A glutamate on a short helical turn, flanked by a valine and a leucine, marks this site on intraflagellar transport protein 122 homolog. Nearby strands add tryptophans, leucines and lysines. The binder is an antibody Fv with a heavy chain (HC) and a light chain (LC).

Target sequence: MQEIYAIRWSPTGPGTNNPNQQLILASASFDSTVKLWDVELGKLLYSLNGHKDPVYSVAFSPNGEYLASGSLDKSMHIWSLKDGKIVKTYTGNGGIFEVCWNKEGDKLAACFANNTLCVLDFRM

Starting design: VH: QVQLVQSGAEVKKPGASVKVSCKASGYTSGTALVNWMRQAPGQGLEWMGWILVQIGETTYADKFQGRVTFTLDTSISTAYMELSRLRSDDTAVYYCARLQLDLASVTVTWIWGQGTLVTVSS VL: DVVMTQSPLSLPVTLGQPASISCRSSQSLVYIDGRSLLHWYLQKPGQSPQLLIYEASNRASGVPDRFSGSGSGTDFTLKISRVEAEDVGVYYCMQIFHRPYTFGQGTKLEIK

In silico complex, binder last:
């Protein structure tokens, strides 16, 4: 039985890659995967495999093009949702329990086990 | 293992409203989408819309927009469809159909209720 | 709205013989994963619809292998290799890619 630690809906509406309000959901799993689902259709779109330890947090960029994932493996991966591939990896000194994007989508924050915060630039 | 049990048949007059219930029994986890369909006697199936159980988000087919409302009572695992301003051509069997998605086991199932006959007659 | 057109609408078949039902969509049903979002249902007399085939060609759990689906995009076919008495009912194709979801008119399969 794989525990799911976090779920997040992709953003919708104008200015996003989901203007027609598809029900796209990301899940973070104990089994070290991040999964993307089309919930309306009941389809698994991607199983994103790159973390080596449980994934605790996922966050969509504001326009929905990218997904950040944070794991006990001390890494945050940034995934391109066009092809399901890692475009950047940030490695910290400890497990990552929370990730988020700023409103502009050009910065990320990661929260570590000891409540330490790191802010990272993301430019594509 | 999830079963859907719908409320019993109803007879209504034109202009009234009807509220059909759809209770999920058995273990339900994860995310579910409850679709509503209807089938007039001797006719084919017609999709009315859906409600997302996790957050209550709804989509209604344009034909029913303004007359139909989907709601949930998650404490008793029950979805409702209310259709107002009934007409004789609303006489149909109304079905709920649940798309059950278990994210942990990566399992997807479709389950249909037994149907609820709603008769609209003057 | 996407129009789903089934043929034939009435299908009398001798027990043990093959049957074939066609479904055409007015728009492509190919999703981003390359699969066509078309389902086949059987509604036996007095029952709710039962899923037979999902995504054009995949048999649902518990469905006998005499049922098969084929096609992609706009043209789809359901085949029964050898019709049995329990196959009597109305067969519907349903598309779930474009809202509103729409059904074909139904094909009533009867034993001669």
């Amino acid at each position: 039985m794989q525990e799911i630690y976090a779920i997040r809906w992709s953003p919708t509406g104008p200015g996003t890659n989901n203007p027609n309000q598809q029900l796209i959901l990301a899940s973070a799993s104990f089994d070290s995967t991040v999964k993307l689902w089309d919930v309306e259709l009941g389809k698994l779109l991607y199983s994103l495999n790159g973390h080596k330890d449980p994934v605790y947090s996922v966050a969509f960029s504001p326009n929905g093009e990218y997904l950040a994932s944070g794991s006990l493996d001390k890494s945050m991966h940034i995934w391109s949702l066009k092809d399901g591939k890692i475009v950047k990896t940030y490695t910290g000194n400890g497990g990552i329990f929370e990730v988020c994007w700023n409103k502009e989508g050009d910065k990320l924050a990661a929260c570590f086990a000891n409540n330490t915060l790191c802010v990272l630039d993301f430019r594509m | 293992q999830v079963q859907l049990v719908q409320s019993g048949a109803e007879v209504k007059k034109p202009g009234a409203s009807v509220k059909v219930s759809c209770k999920a029994s058995g273990y339900t986890s994860g995310t579910a989408l409850v679709n509503w369909m209807r089938q007039a006697p001797g006719q084919g199936l017609e999709w009315m819309g859906w409600i997302l159980v996790q957050i209550g988000e709804t989509t209604y087919a344009d034909k029913f927009q303004g007359r139909v409302t989907f709601t949930l009572d998650t404490s008793i695992s029950t979805a409702y469809m209310e259709l107002s301003r009934l007409r004789s051509d609303d006489t149909a069997v109304y079905y709920c159909a649940r798309l059950q998605l278990d994210l942990a086991s990566v399992t997807v199932t479709w389950i249909w209720g037994q149907g609820t006959l709603v008769t609209v007659s003057s | 709205d996407v129009v789903m057109t089934q043929s034939p609408l009435s299908l009398p078949v001798t027990l043990g013989q093959p049957a074939s039902i066609s479904c055409r969509s007015s728009q492509s049903l190919v999703y981003i994963d390359g699969r066509s979002l078309l389902h086949w249902y059987l509604q036996k007399p007095g029952q709710s619809p039962q899923l037979l085939i999902y995504e054009a060609s995949n048999r649902a759990s518990g469905v006998p292998d005499r049922f098969s689906g084929s096609g992609s995009g706009t043209d789809f076919t359901l085949k029964i290799s050898r019709v049995e008495a329990e196959d009597v009912g109305v067969y519907y194709c349903m598309q779930i890619f474009h809202r509103p979801y729409t059904f074909g008119q139904g094909t009533k399969l009867e034993i001669k």

All structures and binding outcomes here are computed predictions, not measurements. Numbering runs sequentially along each chain, and residues without an HC or LC label belong to the target. Each step is made on, and compared with, the reference, meaning the best design so far.

## Step 1: HC 55 and 101

Q: HC Ile55 grazes target Trp9, and HC Leu101 rests against Trp37 and Val39. What does HC I55L/L101F do?

A: The pair is predicted to be damaging and is dropped. No reliable bound structure emerges, so contacts cannot explain the result, and neither substitution can be singled out.

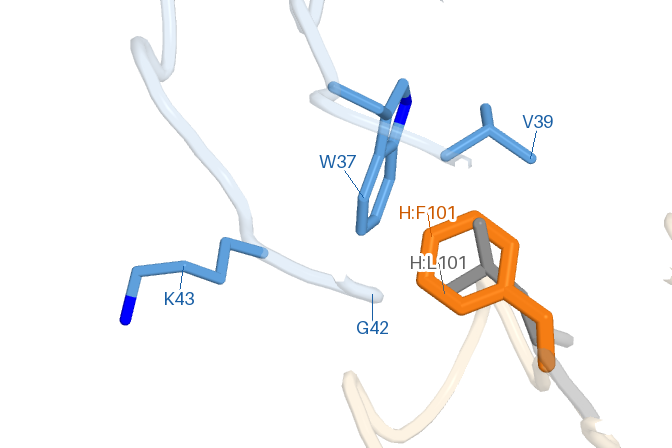
HC L101F near target Trp37, Val39, Gly42 and Lys43, with the old side chain gray, the new one orange and target residues blue. Only one of the repeated predictions is pictured each time, with dashes for its possible hydrogen bonds; the text counts only contacts that most of the models share.

## Step 2: LC 31 and 101

Q: LC Tyr31 hydrogen-bonds to target Asp38 and lies against Leu41, Lys43 and Leu45. LC Tyr101 touches and hydrogen-bonds to Glu40. How does LC Y31D/Y101A fare?

A: It is predicted to be severely damaging, and the start remains the reference. The variant cannot be placed with confidence. Losing two rings and their hydroxyls may be responsible, though the share of each is unknown.

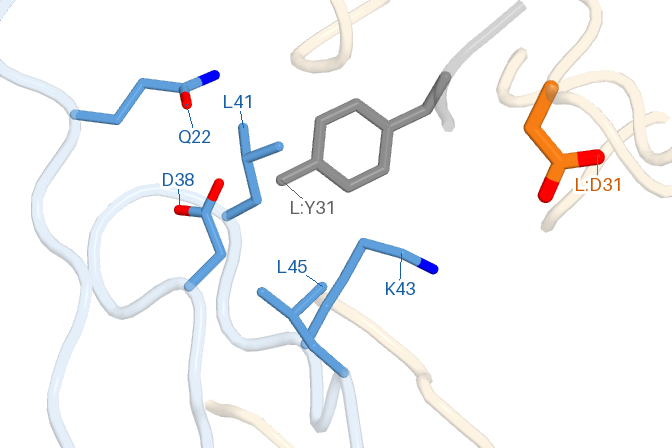
LC Y31D, laid onto the earlier design's pose, near target Asp38, Leu41, Lys43 and Leu45.

## Step 3: HC 55

Q: HC Ile55 only just reaches target Trp9. What comes of HC I55K?

A: This substitution is predicted to be advantageous and enters the reference. The lysine settles against Trp9, while HC Leu99 loses contact with Gly42. A long, flexible chain with a positive tip probably suits the electron-rich indole ring.

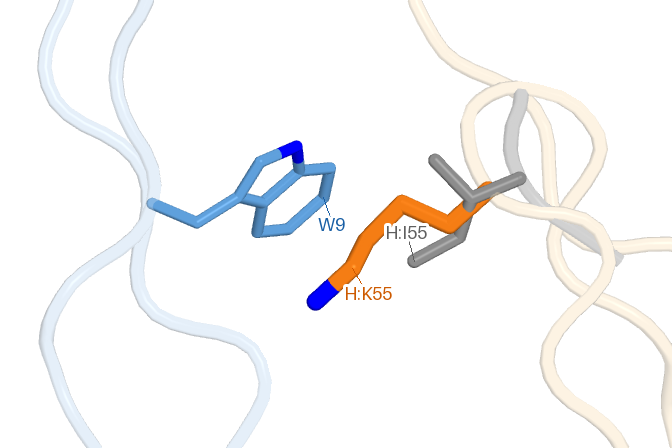
HC I55K beside target Trp9.

## Step 4: HC 106

Q: HC Val106 sits against target Lys35 and Trp37. What is the effect of HC V106E?

A: It is predicted to be tolerated, without gain, and is not kept. The glutamate forms a salt bridge with Lys35 and still touches Trp37, but HC Leu103 loses Ile4. That loss, or the cost of stripping water from the charges, may offset the bridge.

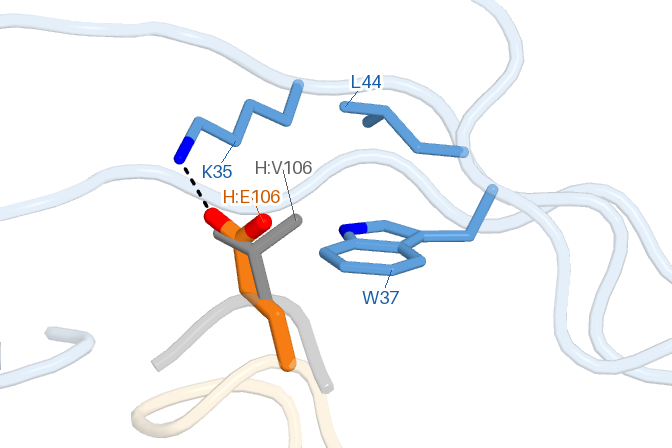
HC V106E with target Lys35, Trp37 and Leu44.

## Step 5: LC 99

Q: LC Arg99 forms a salt bridge with target Glu40. What follows from LC R99I?

A: The change is predicted to be highly damaging and is discarded. There is no trustworthy pose to inspect, but isoleucine cannot pair with a carboxylate, so Glu40 probably loses an important countercharge.

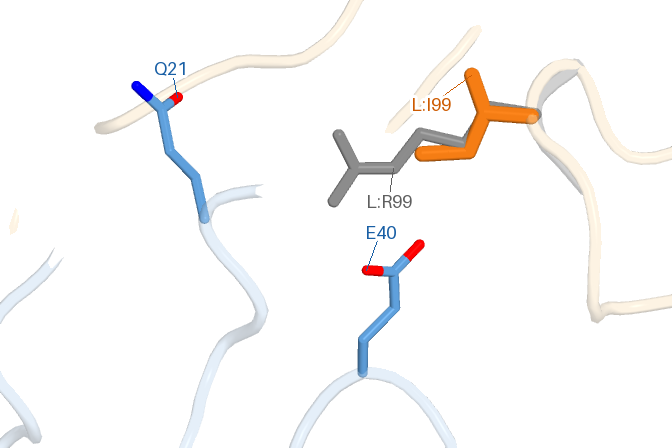
LC R99I, laid onto the earlier design's pose, near target Gln21 and Glu40.

## Step 6: HC 31

Q: HC Thr31, in CDR-H1, touches target Val39. How does HC T31I compare?

A: Isoleucine is predicted to be advantageous and is carried forward. It keeps Val39 and also reaches Leu25. Trading a hydroxyl for more hydrocarbon likely makes a better match to these nonpolar side chains.

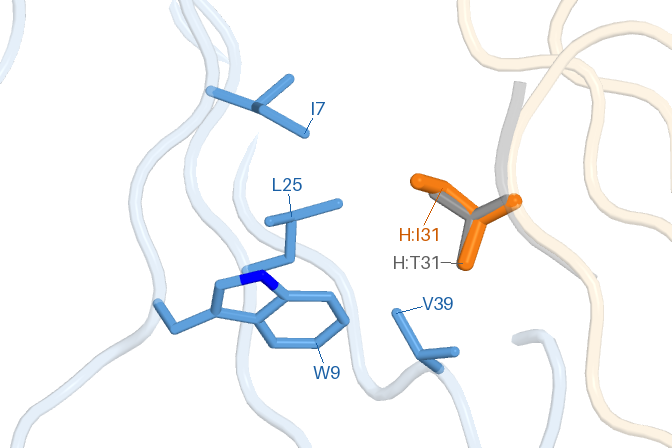
HC T31I among target Ile7, Trp9, Leu25 and Val39.

## Step 7: HC 101 and 110

Q: In CDR-H3, HC Leu101 contacts target Trp37 and Val39, while HC Trp110 has no lasting target contact. What does HC L101I/W110R bring?

A: Together they are predicted to be advantageous, and both join the reference. HC Ile101 adds Gly42 to the earlier contacts, and HC Arg110 hydrogen-bonds to the backbone of Leu41. Either closer packing or the new bond could account for the gain, as could both.

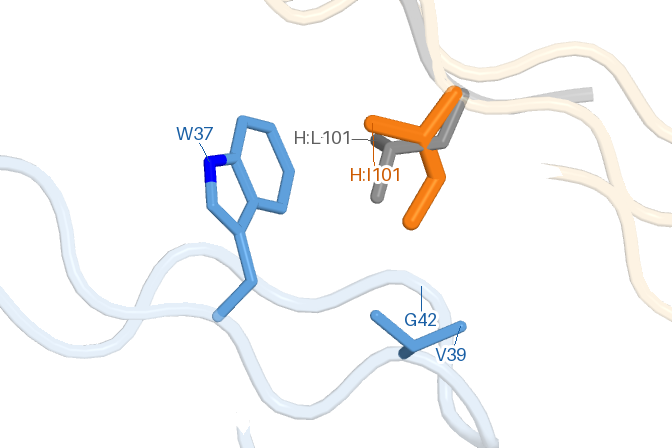
HC L101I against target Trp37, Val39 and Gly42.

## Step 8: LC 35

Q: LC Arg35 holds its positive charge near target Lys43. What happens when LC R35D reverses it?

A: The reversal is predicted to be tolerated, leaving the reference unchanged. A salt bridge replaces the like-charge pairing. It may add little because LC Asp33 and LC Glu55 already pair with Lys43.

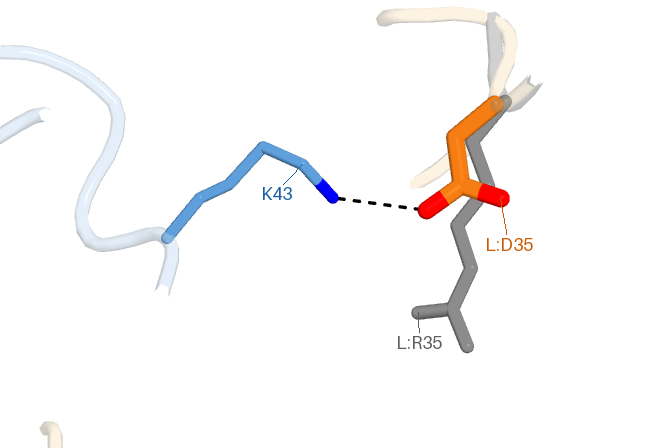
LC R35D beside target Lys43.

## Step 9: LC 97

Q: LC Phe97, in CDR-L3, makes no consistent contact with the target. Does LC F97L matter?

A: With little change either way, it is predicted to be tolerated and is not retained. Leucine also stays out of steady contact, which probably explains the neutral result.

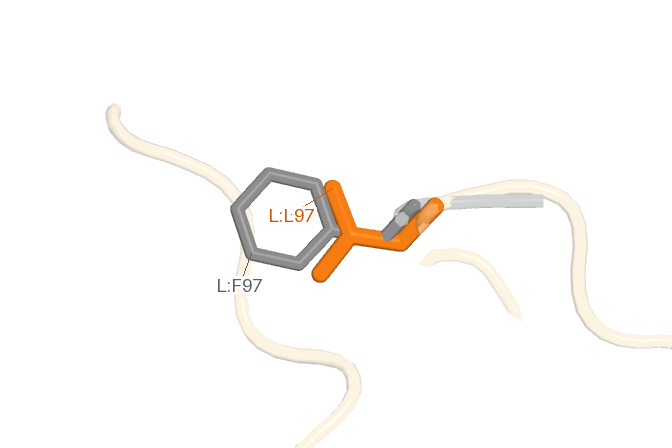
LC F97L, with no target residue close enough to draw.

## Step 10: HC 104 and LC 101

Q: HC Ala104 brushes target Met1, Gln2 and Ile4, and LC Tyr101 hydrogen-bonds to Glu40. What about HC A104V/LC Y101F?

A: This combination is predicted to be damaging and is set aside. The valine meets Gln2, the phenylalanine touches Glu40 without a hydrogen bond, and LC Arg35 is no longer near Lys43. The missing hydroxyl is a plausible cause, but the valine may contribute.

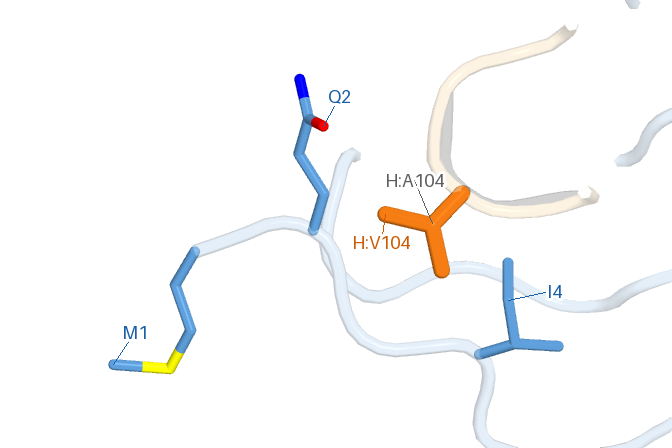
HC A104V near target Met1, Gln2 and Ile4.

## Step 11: Tryptophan at HC 57

Q: HC Glu57, in CDR-H2, skims target Gln21 and Leu23. How does HC E57W do?

A: Tryptophan is predicted to be tolerated, and the reference stands. The ring lies against Trp9 and Leu23, yet these added contacts bring no evident benefit.

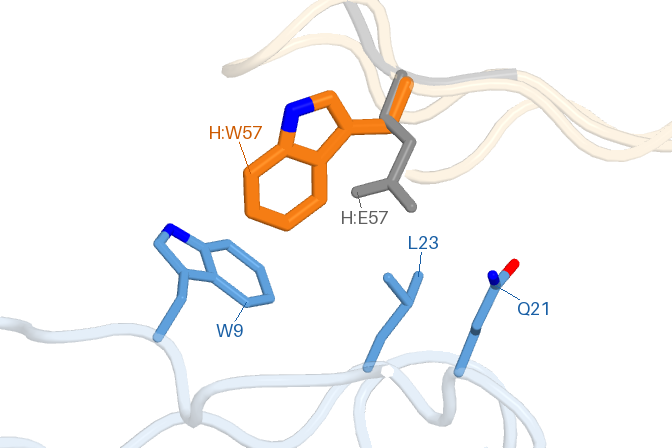
HC E57W with target Trp9, Gln21 and Leu23.

## Step 12: Leucine at HC 57

Q: What if HC E57L replaces the same glutamate beside target Gln21 and Leu23?

A: It too is predicted to be tolerated and is not adopted. Leucine finds Pro14, while HC Trp50 and HC Leu52 lose Leu23, so packing seems merely to be redistributed.

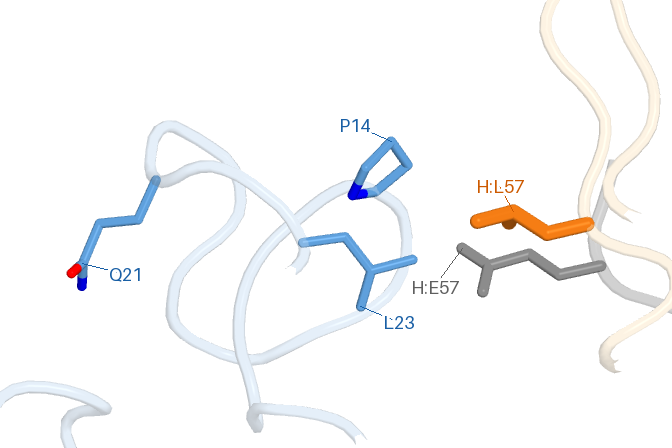
HC E57L near target Pro14, Gln21 and Leu23.

## Step 13: Methionine at HC 57

Q: HC E57M puts a flexible, nonpolar chain where glutamate grazes target Gln21 and Leu23. What results?

A: Methionine is predicted to be tolerated, so glutamate stays. The new side chain contacts Leu23, and HC Ala104 gains a backbone hydrogen bond with Gln2. However, HC Trp50 and HC Leu52 lose Leu23, and HC Leu103 loses Ile4. Gains and losses may cancel.

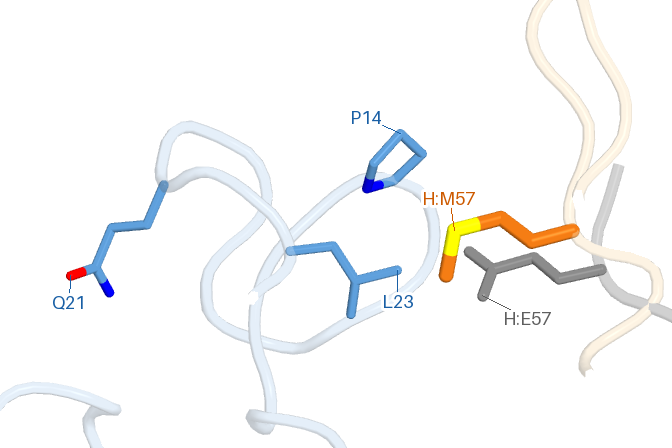
HC E57M near target Pro14, Gln21 and Leu23.

## Step 14: HC 55 and 101

Q: HC Lys55 lies on target Trp9, and HC Ile101 touches Trp37, Val39 and Gly42. Where does HC K55S/I101L lead?

A: The pair is predicted to be damaging and is rejected. Serine makes no steady contact, and leucine keeps Trp37 and Val39 but misses Gly42. Either loss of packing could matter.

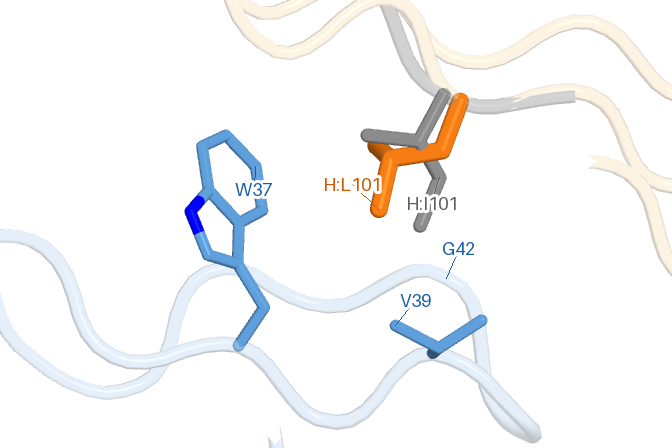
HC I101L against target Trp37, Val39 and Gly42.

## Step 15: HC 101

Q: With HC Ile101 against target Trp37, Val39 and Gly42, what does HC I101Y do alone?

A: Tyrosine is predicted to be damaging, so isoleucine remains. The ring keeps those contacts, and the residue hydrogen-bonds to the backbone of Val39 and Gly42. HC Ala104 gains Gln2 and Ile4, while HC Leu99 loses Gly42. The contacts do not readily explain the decline, though the bulkier side chain may strain the loop.

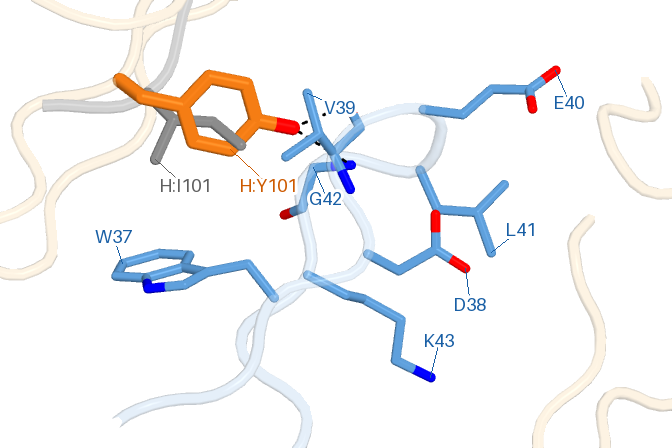
HC I101Y along target residues Trp37 to Lys43.

## Step 16: LC 31

Q: LC Tyr31 hydrogen-bonds to target Asp38 and rests on Leu41, Lys43 and Leu45. How does LC Y31S fare?

A: Serine is predicted to be tolerated but does not enter the reference. It only grazes Lys43, while HC Gln54 gains contact with Trp9. The tyrosine appears dispensable, which suggests that the damage in step 2 comes from aspartate near Asp38, from losing LC Tyr101, or from both.

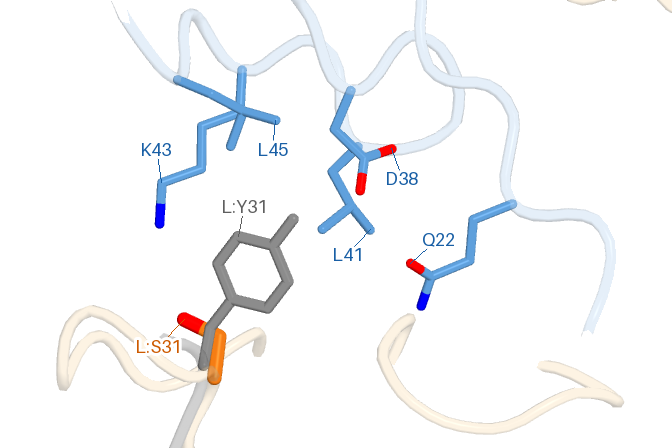
LC Y31S near target Asp38, Leu41, Lys43 and Leu45.

## The best design and its lessons

The best design is the reference from step 7, carrying HC T31I/I55K/L101I/W110R and an unchanged LC. Relative to the start, this set is predicted to be strongly advantageous, and the interface is modelled with confidence.

Final design: VH: QVQLVQSGAEVKKPGASVKVSCKASGYTSGIALVNWMRQAPGQGLEWMGWILVQKGETTYADKFQGRVTFTLDTSISTAYMELSRLRSDDTAVYYCARLQIDLASVTVTRIWGQGTLVTVSS VL: DVVMTQSPLSLPVTLGQPASISCRSSQSLVYIDGRSLLHWYLQKPGQSPQLLIYEASNRASGVPDRFSGSGSGTDFTLKISRVEAEDVGVYYCMQIFHRPYTFGQGTKLEIK

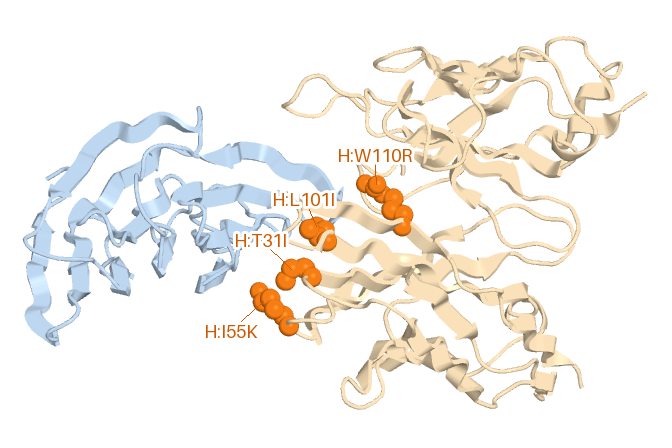
The whole final complex, with the target pale blue, the binder pale orange and side chains that differ from the start as orange spheres.

The predictions favor a positive charge and hydrogen-bond donors around target Glu40. The clearest case is LC Arg99, supported by HC Trp50 and LC Tyr101, although the tyrosine is varied only in paired substitutions.

On the nonpolar surface, they favor isoleucine at HC 31 against Leu25 and Val39, and a long lysine at HC 55 against Trp9. HC Ile101, over Trp37, Val39 and Gly42, is favored together with HC Arg110 at the Leu41 backbone.

They argue against removing the charge at LC 99 or placing an aromatic ring at HC 101, and suggest caution about losing the LC Tyr101 hydroxyl. Extra salt bridges to Lys35 or Lys43 and nonpolar side chains at HC 57 make new contacts without improving predicted binding.